# Minibinder changes against glucosamine 6-phosphate N-acetyltransferase

Target, glucosamine 6-phosphate N-acetyltransferase from Neoptera: MQKAGGYYITVIEDTRSRRIIGAATLVTEFKFIHDCGLRGRLEDVVVNNTYRGKQLGKLIVLTVSLLAKKLGCYKMSLDCRDPLIPFYKSIGYKLEPGNANSMIVRYDVTPKIDDPS

Starting binder: SAADRRIFAEVFRAVAEEFGIRPVPASDEEIQEALARIKGRPDPDDDDDDDDAPAGRLRLILFRRAGDDPRIAVVEFDWPEFLRRSERLRRQ

Folding the sequences together gives this model.
Amino acid sequence: MQKAGGYYITVIEDTRSRRIIGAATLVTEFKFIHDCGLRGRLEDVVVNNTYRGKQLGKLIVLTVSLLAKKLGCYKMSLDCRDPLIPFYKSIGYKLEPGNANSMIVRYDVTPKIDDPS
Amino acid sequence: SAADRRIFAEVFRAVAEEFGIRPVPASDEEIQEALARIKGRPDPDDDDDDDDAPAGRLRLILFRRAGDDPRIAVVEFDWPEFLRRSERLRRQ
């Protein structure tokens, strides 16, 4: 029996153009094996290139990190490309030696659309 | 829920203190507009604009995807002020 986790989205919008110029997703999960602790995972961090290298990325990541803390997450984790390691370190994330790398397998998901008539 | 709204407000306050910005709460109409755009928005990663400078005001939006009752909070902030204050916070 599992309580539902949370799916939280942070978005930055330019109010004039109505465009989304940054986004980040926080996924929370209960880990029943670890004394039912709440874990946070940061996914899908995107910032528009016009703002790259600016404090906007730090703003959005800090926002979701503080959200995870206030929600009671015992840790917040993420995967990133190697060039982004200094960026996340500047926000207080640490690279943990000896942890497994991100590994994937891809599946072909082709939904079928039934004939409406 | 009231608890989610309080948590979001506390997050906004902490972020504002960290960056030295002054967020302005969004109106109910702005919140509904933001929610509608989020539901219909394609992936942000497909943006390829070439000269989008901020219009001076940005909107920071927090929401939880809940089944039947989305919880959303929105604040606005001034982009030039954000840049000026975040430079003051950089380590000398």
């Amino acid at each position: 029996m599992q309580k539902a986790g949370g799916y939280y989205i942070t978005v930055i919008e330019d109010t004039r153009s109505r465009r989304i110029i940054g986004a980040a997703t926080l996924v929370t999960e209960f880990k029943f094996i670890h004394d039912c602790g709440l874990r946070g995972r940061l996914e899908d961090v995107v910032v528009n290139n016009t703002y790259r290298g600016k404090q906007l990325g730090k703003l959005i990541v800090l926002t979701v990190s503080l959200l995870a803390k206030k929600l009671g997450c015992y840790k917040m984790s993420l995967d990133c490309r190697d060039p982004l390691i200094p960026f996340y370190k500047s926000i207080g994330y640490k690279l943990e030696p000896g942890n497994a790398n991100s590994m994937i397998v891809r599946y072909d998901v082709t939904p079928k659309i039934d004939d409406p008539s | 829920s009231a608890a989610d709204r309080r948590i979001f407000a506390e997050v906004f306050r902490a972020v504002a203190e960290e960056f030295g910005i002054r967020p302005v709460p969004a109106s109910d109409e702005e919140i509904q507009e933001a929610l509608a755009r989020i539901k219909g928005r394609p992936d942000p990663d497909d943006d390829d604009d070439d000269d989008d400078a901020p219009a001076g005001r940005l909107r920071l939006i927090l929401f939880r995807r809940a089944g039947d009752d989305p919880r959303i909070a929105v604040v606005e902030f001034d982009w030039p002020e954000f840049l000026r204050r975040s430079e003051r916070l950089r380590r000398q």

All structures and effects on binding here are computational predictions, not measurements.

## Trial 1: R57Y/I61S

Introduced into the binder, R57Y/I61S severely compromises predicted affinity. Both positions lie on the binder's first strand, where R57 makes backbone hydrogen bonds with target T15, and I61 pairs with and packs against target V11. The variant cannot be placed reliably. Serine probably gives up hydrophobic cover for the paired strands, though either change could be responsible. The starting binder remains the best design so far.

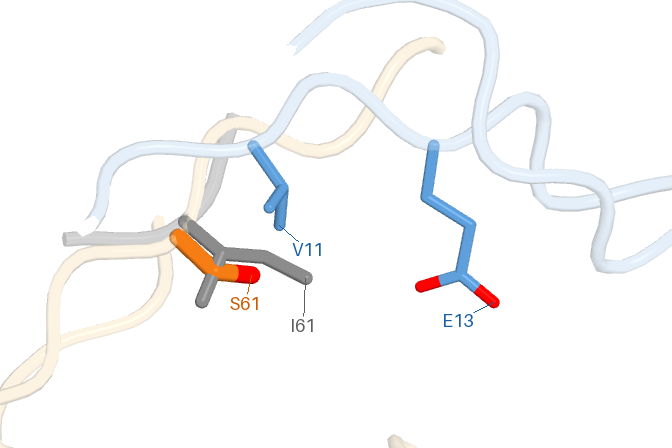
I61S near target V11 and E13, with the old side chain gray, the new one orange and target residues blue. Dashes in these pictures mark polar contacts in a single prediction; the text follows the consensus of the predictions, so the two can differ.

## Trial 2: L62W/S86D

Relative to the best design so far, L62W/S86D makes the modelled interaction much weaker. Binder L62, on the first strand, rests against target T10, and S86, on the third helix, meets target Q55. No dependable complex emerges, and both changes are dropped. Tryptophan may crowd the strand, or aspartate may bring an unwelcome charge.

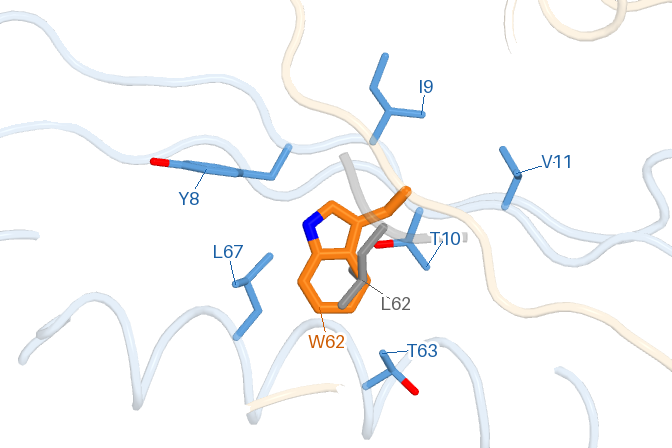
L62W with target Y8, I9, T10, V11, T63 and L67.

## Trial 3: R57K/L62F

The computed verdict on R57K/L62F is a large loss in affinity. Lysine keeps the charge of binder R57 beside target T15, and phenylalanine keeps L62's hydrophobic character beside target T10. Even so, the binding mode becomes uncertain, suggesting that shape matters at one or both positions. Neither change is kept.

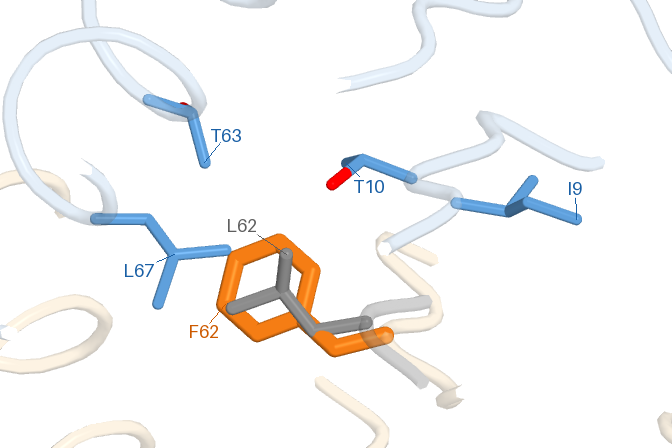
L62F beside target I9, T10, T63 and L67.

## Trial 4: R64G/F82W

Carrying R64G/F82W, the binder is predicted to be greatly impaired, and the pair is discarded. Binder R64 lies against target Y8, while F82, on the third helix, covers target Q55 and L59. With no trustworthy new structure, the causes are conjecture: glycine removes a side chain and may loosen the strand, and tryptophan may be too large.

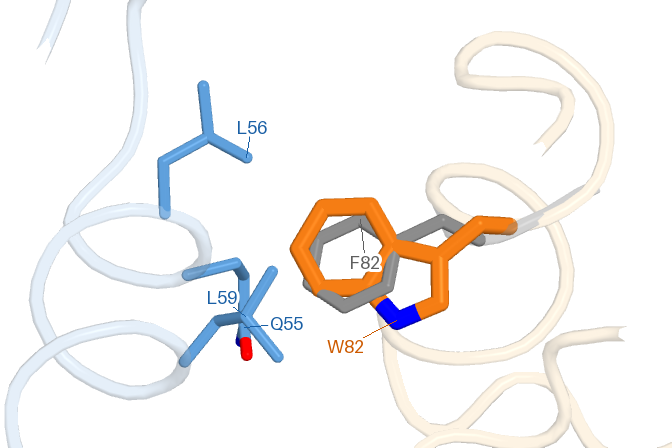
F82W with target Q55, L56 and L59.

## Trial 5: F8I/P54K

Under F8I/P54K, predicted affinity goes down sharply. Binder F8, on the first helix, contacts target Y8 and L67, and loop residue P54 touches target Y51. The variant has no well-defined placement and is set aside. Isoleucine may lack the aromatic ring's reach, and lysine gives up proline's rigidity.

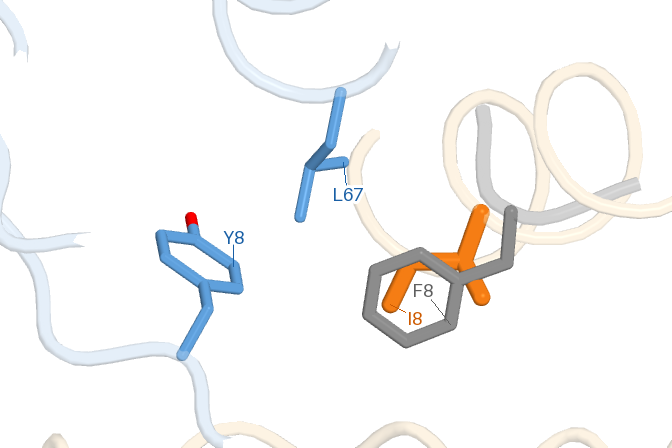
F8I next to target Y8 and L67.

## Trial 6: P54G/R57E

P54G/R57E gives a badly compromised affinity in the model and is not retained. Glycine removes the binder's proline ring from target Y51, and glutamate reverses the charge where the binder's strand meets target T15. The complex is no longer predicted convincingly. A floppier loop or repulsion from acidic neighbors could contribute.

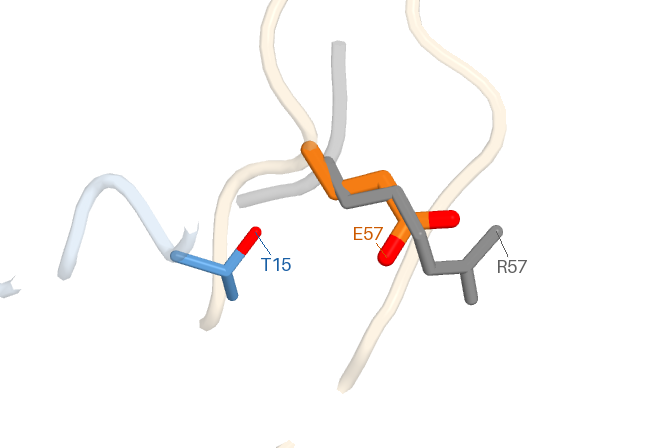
R57E alongside target T15.

## Trial 7: I7W/A55N

Against the best design so far, I7W/A55N is expected to make binding much weaker. Binder I7, on the first helix, contacts target L71, and loop residue A55 sits against target R16. Both replacements are larger and might not fit, but the new placement is too uncertain to tell. Both are dropped.

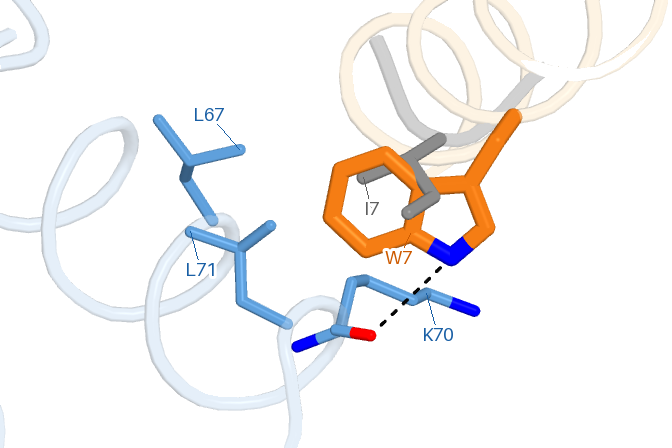
I7W near target L67, K70 and L71.

## Trial 8: I7P/E33I

For I7P/E33I, the prediction points to a heavy loss in affinity. Proline can disrupt the helix that holds binder I7 against target L71. Isoleucine cannot maintain the salt bridge from binder E33, on the second helix, to target R18. Either could explain why no credible complex forms, and neither is kept.

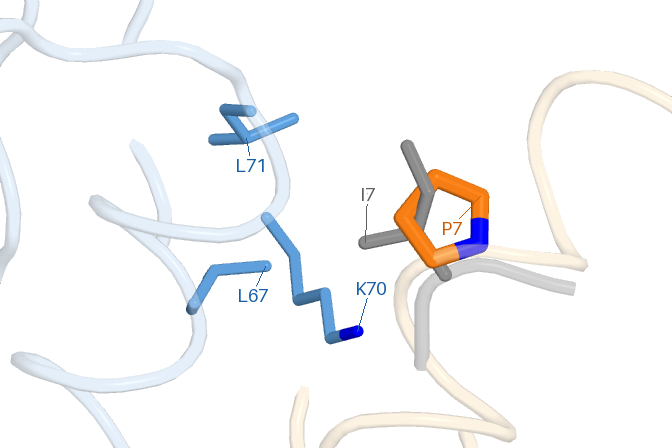
I7P with target L67, K70 and L71.

## Trial 9: R37Y/L62Y

With R37Y/L62Y, the binder's modelled binding is severely impaired. Binder R37, on the second helix, forms a salt bridge with target E13, despite lying near positively charged target R18. Tyrosine removes that charge, while the other change puts a ring against target T10. The placement is unreliable, so the two effects stay unresolved and the pair is discarded.

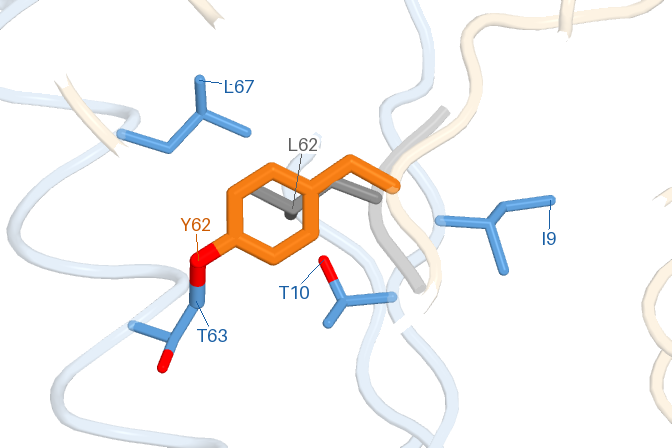
L62Y among target I9, T10, T63 and L67.

## Trial 10: E10W/S86Y

Under E10W/S86Y, computed affinity holds about steady. On the binder's first helix, W10 keeps E10's contact with target K70 and reaches target L66. Binder Y86 retains the contact with target Q55, hydrogen-bonds to it and extends to target K58. Elsewhere, binder I7, A14 and R59 gain packing, but D47 loses its salt bridge to target R19. These shifts may cancel out, and the starting binder stays in place.

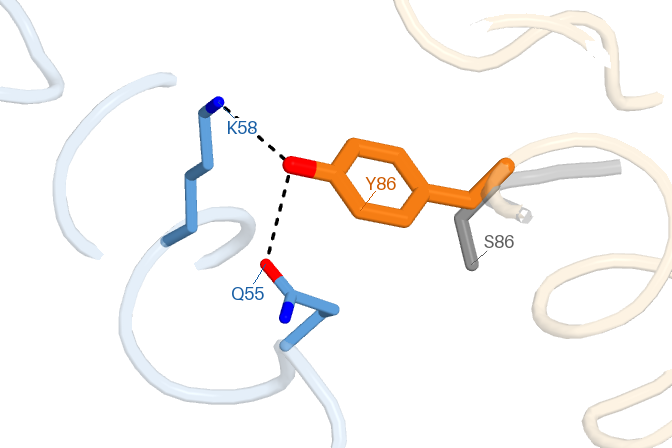
S86Y beside target Q55 and K58.

## Trial 11: D47Y/L62N

Introducing D47Y/L62N leaves predicted affinity greatly reduced, with no dependable binding mode. Binder loop residue D47 has a salt bridge to target R19 and a hydrogen bond to target N48, and tyrosine removes its charge. Asparagine puts a polar group where L62 meets target T10, probably a poor substitute for hydrophobic packing. Neither change is carried forward.

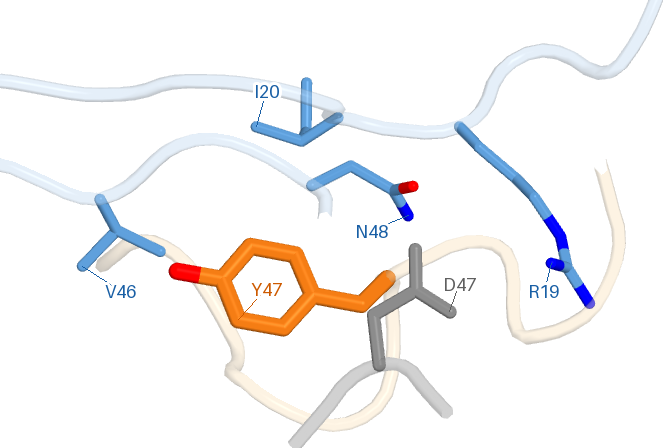
D47Y with target R19, I20, V46 and N48, the variant laid onto the earlier design's pose.

## Trial 12: I7M/E76K

Compared with the best design so far, I7M/E76K makes the computed interaction far weaker and is dropped. Binder M7 reaches target L67 and K70 as well as L71, and binder R59 and L60 gain packing on target E13 and T10. On the binder's second strand, E76 only grazes target T15, and K76 has no consistent partner. These contacts do not explain the loss.

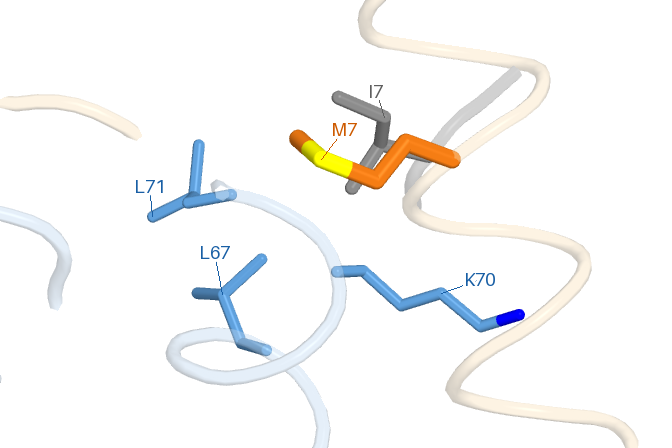
I7M against target L67, K70 and L71.

## Trial 13: L62F/R65L

The modelled result of L62F/R65L is a steep loss in affinity, so the pair is not kept. Binder R65, just past the first strand, packs and pairs with target Y7, and phenylalanine again replaces L62 at target T10. The complex is poorly defined. Every L62 replacement so far shares this outcome, suggesting a preference for leucine, although each comes with another change.

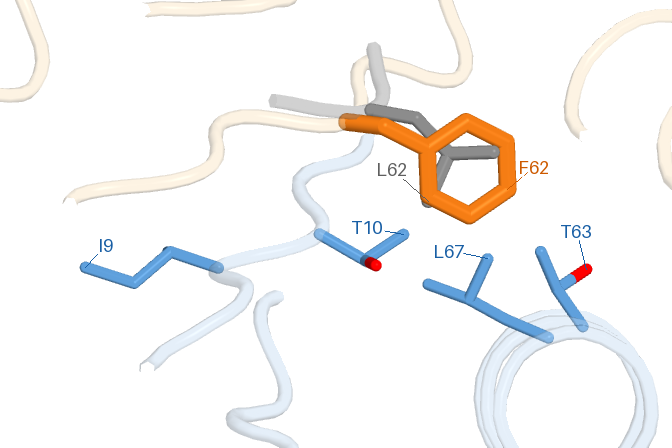
L62F near target I9, T10, T63 and L67.

## Trial 14: F19L/F82W

Carrying F19L/F82W, the binder is expected to bind far less well. Binder F19 covers target K58, L59 and L62, and binder F82 also contacts target L59. Shrinking one side chain while enlarging the other may spoil their shared fit on this helix. No reliable structure is available to check this, and both changes are dropped.

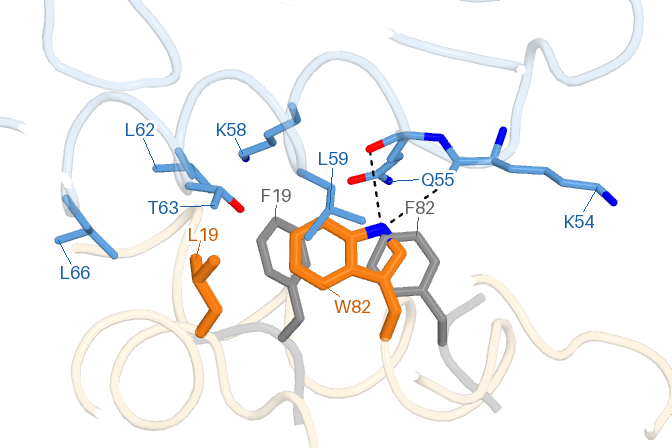
F82W and F19L with target K54, Q55, K58, L59, L62, T63 and L66.

## Trial 15: R41M/L58T

Under R41M/L58T, predicted affinity falls a long way, and the binder's placement becomes doubtful. Binder loop residue R41 has no regular target contact, whereas L58, on the first strand, nestles against target I12, D14 and I21. Smaller, more polar threonine is the likelier culprit, though it is not tested alone. The pair is discarded.

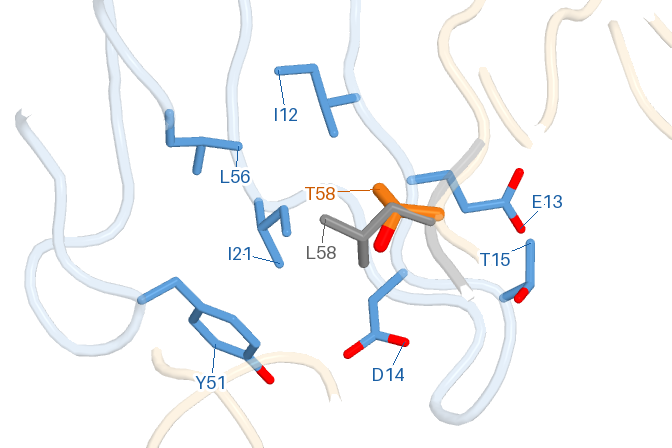
L58T among target I12, E13, D14, T15, I21, Y51 and L56.

## Trial 16: D51P/F63Y

Introduced into the binder, D51P/F63Y improves predicted affinity and gives the new best design so far. Binder Y63 keeps F63's backbone pairing and packing with target I9. Loop residue D51 has no lasting target contact, and P51 only brushes target T50.

Elsewhere, binder D45 gains a backbone hydrogen bond with target I20 and R59 packs against target E13, while R65 loses its contacts with target Y7. Proline may steady the acidic loop, and tyrosine preserves the aromatic ring, but neither can be credited separately.

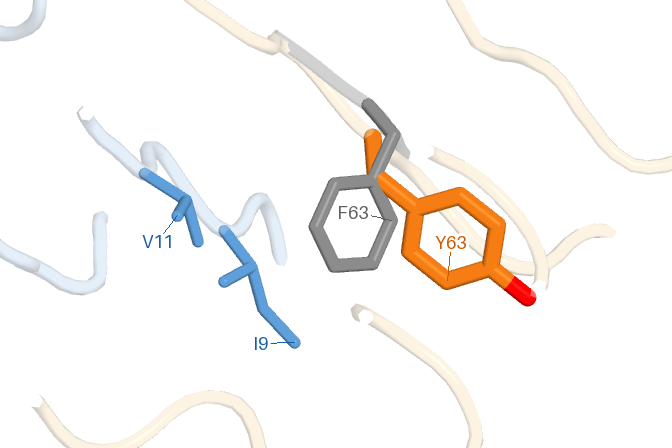
F63Y beside target I9 and V11.

## Trial 17: A14S/R59F

Relative to the best design so far, A14S/R59F makes the modelled interaction weaker, and the binder sits differently. On its first helix, A14's packing against target L66 fades to a marginal contact with serine. Binder R59 has a backbone pairing and salt bridge with target E13 and packs on target E13 and T15. F59 instead pairs with target I9 and V11 and packs on target Y8, T10 and L67. Losing the charge may let the strand slip out of register. Neither change is kept.

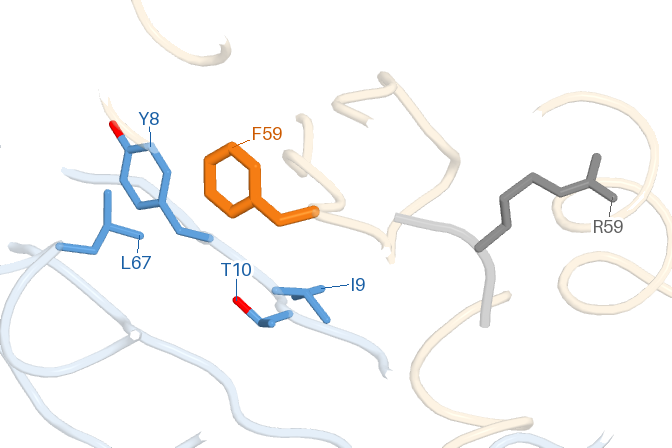
R59F with target Y8, I9, T10 and L67, the old binder laid onto the new pose.

## Trial 18: E18Y/S86A

The computed call on E18Y/S86A is a gain in affinity, and both changes join the best design so far. Binder E18, on the first helix, hardly reaches target L62, whereas Y18 packs against target L62 and K58 and hydrogen-bonds to K58. Binder A86 keeps the contact with target Q55. Tyrosine's ring and hydroxyl plausibly suit this partly greasy, partly charged patch, though helix-friendly alanine may also help.

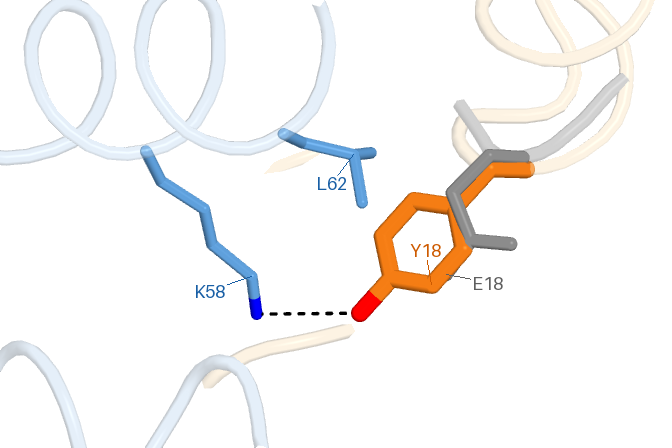
E18Y against target K58 and L62.

## Trial 19: Y18L/R59F

With Y18L/R59F, predicted binding is severely impaired, and the pair is dropped. Leucine cannot make binder Y18's hydrogen bond to target K58, and phenylalanine again removes binder R59's salt bridge to target E13. No convincing complex results. Both R59F variants fare worse, consistent with arginine anchoring the strand.

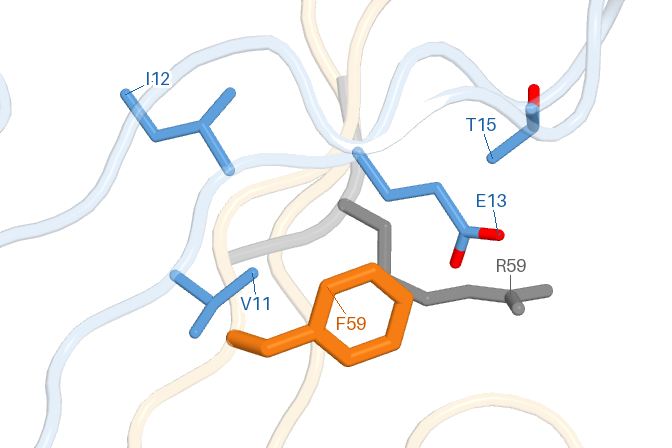
R59F with target V11, I12, E13 and T15, the variant laid onto the earlier design's pose.

## Final design

The best design overall comes from trial 18 and carries E18Y/D51P/F63Y/S86A. Its interface is confidently modelled, and its predicted binding is far better than the starting binder's.

Final binder: SAADRRIFAEVFRAVAEYFGIRPVPASDEEIQEALARIKGRPDPDDDDDDPDAPAGRLRLILYRRAGDDPRIAVVEFDWPEFLRRAERLRRQ

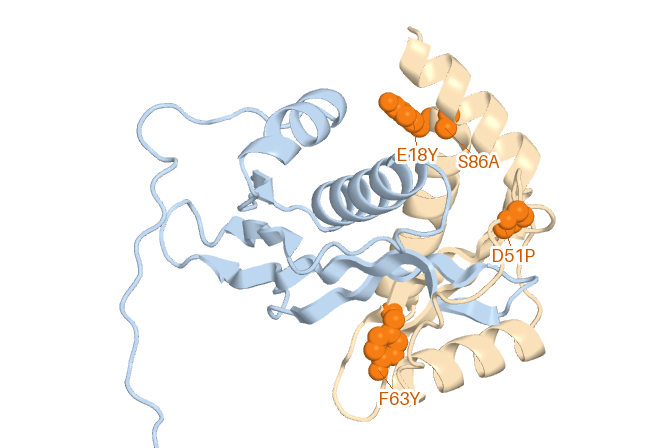
The whole final complex, with the target pale blue, the binder pale orange and side chains that differ from the start as orange spheres.

## What the target wants from a binder

The predictions favor a binder strand paired along target Y7 to T15. Binder R57, R59, I61, Y63 and R65 supply the backbone hydrogen bonds, with leucine at binder 62 against target T10 and an aromatic ring at binder 63 against target I9. Charge complementarity appears useful: binder R37 and R59 meet target E13, and binder E33 meets target R18.

The target helix from Q55 to L71 appears to want well-fitted hydrophobic side chains, supplied by binder I7, F8, V11, A14, V15, F19 and F82. Binder W79 covers target I21, Y51 and L56. Tyrosine at binder 18 suits target K58 and L62, and alanine suffices at binder 86.

The predictions discourage replacing binder I7, R57 or L62, shrinking the strand's hydrophobic residues, removing R59's charge or enlarging F82. Extra contacts alone do not ensure a predicted gain. Because all changes come in pairs, each single-position preference remains an inference.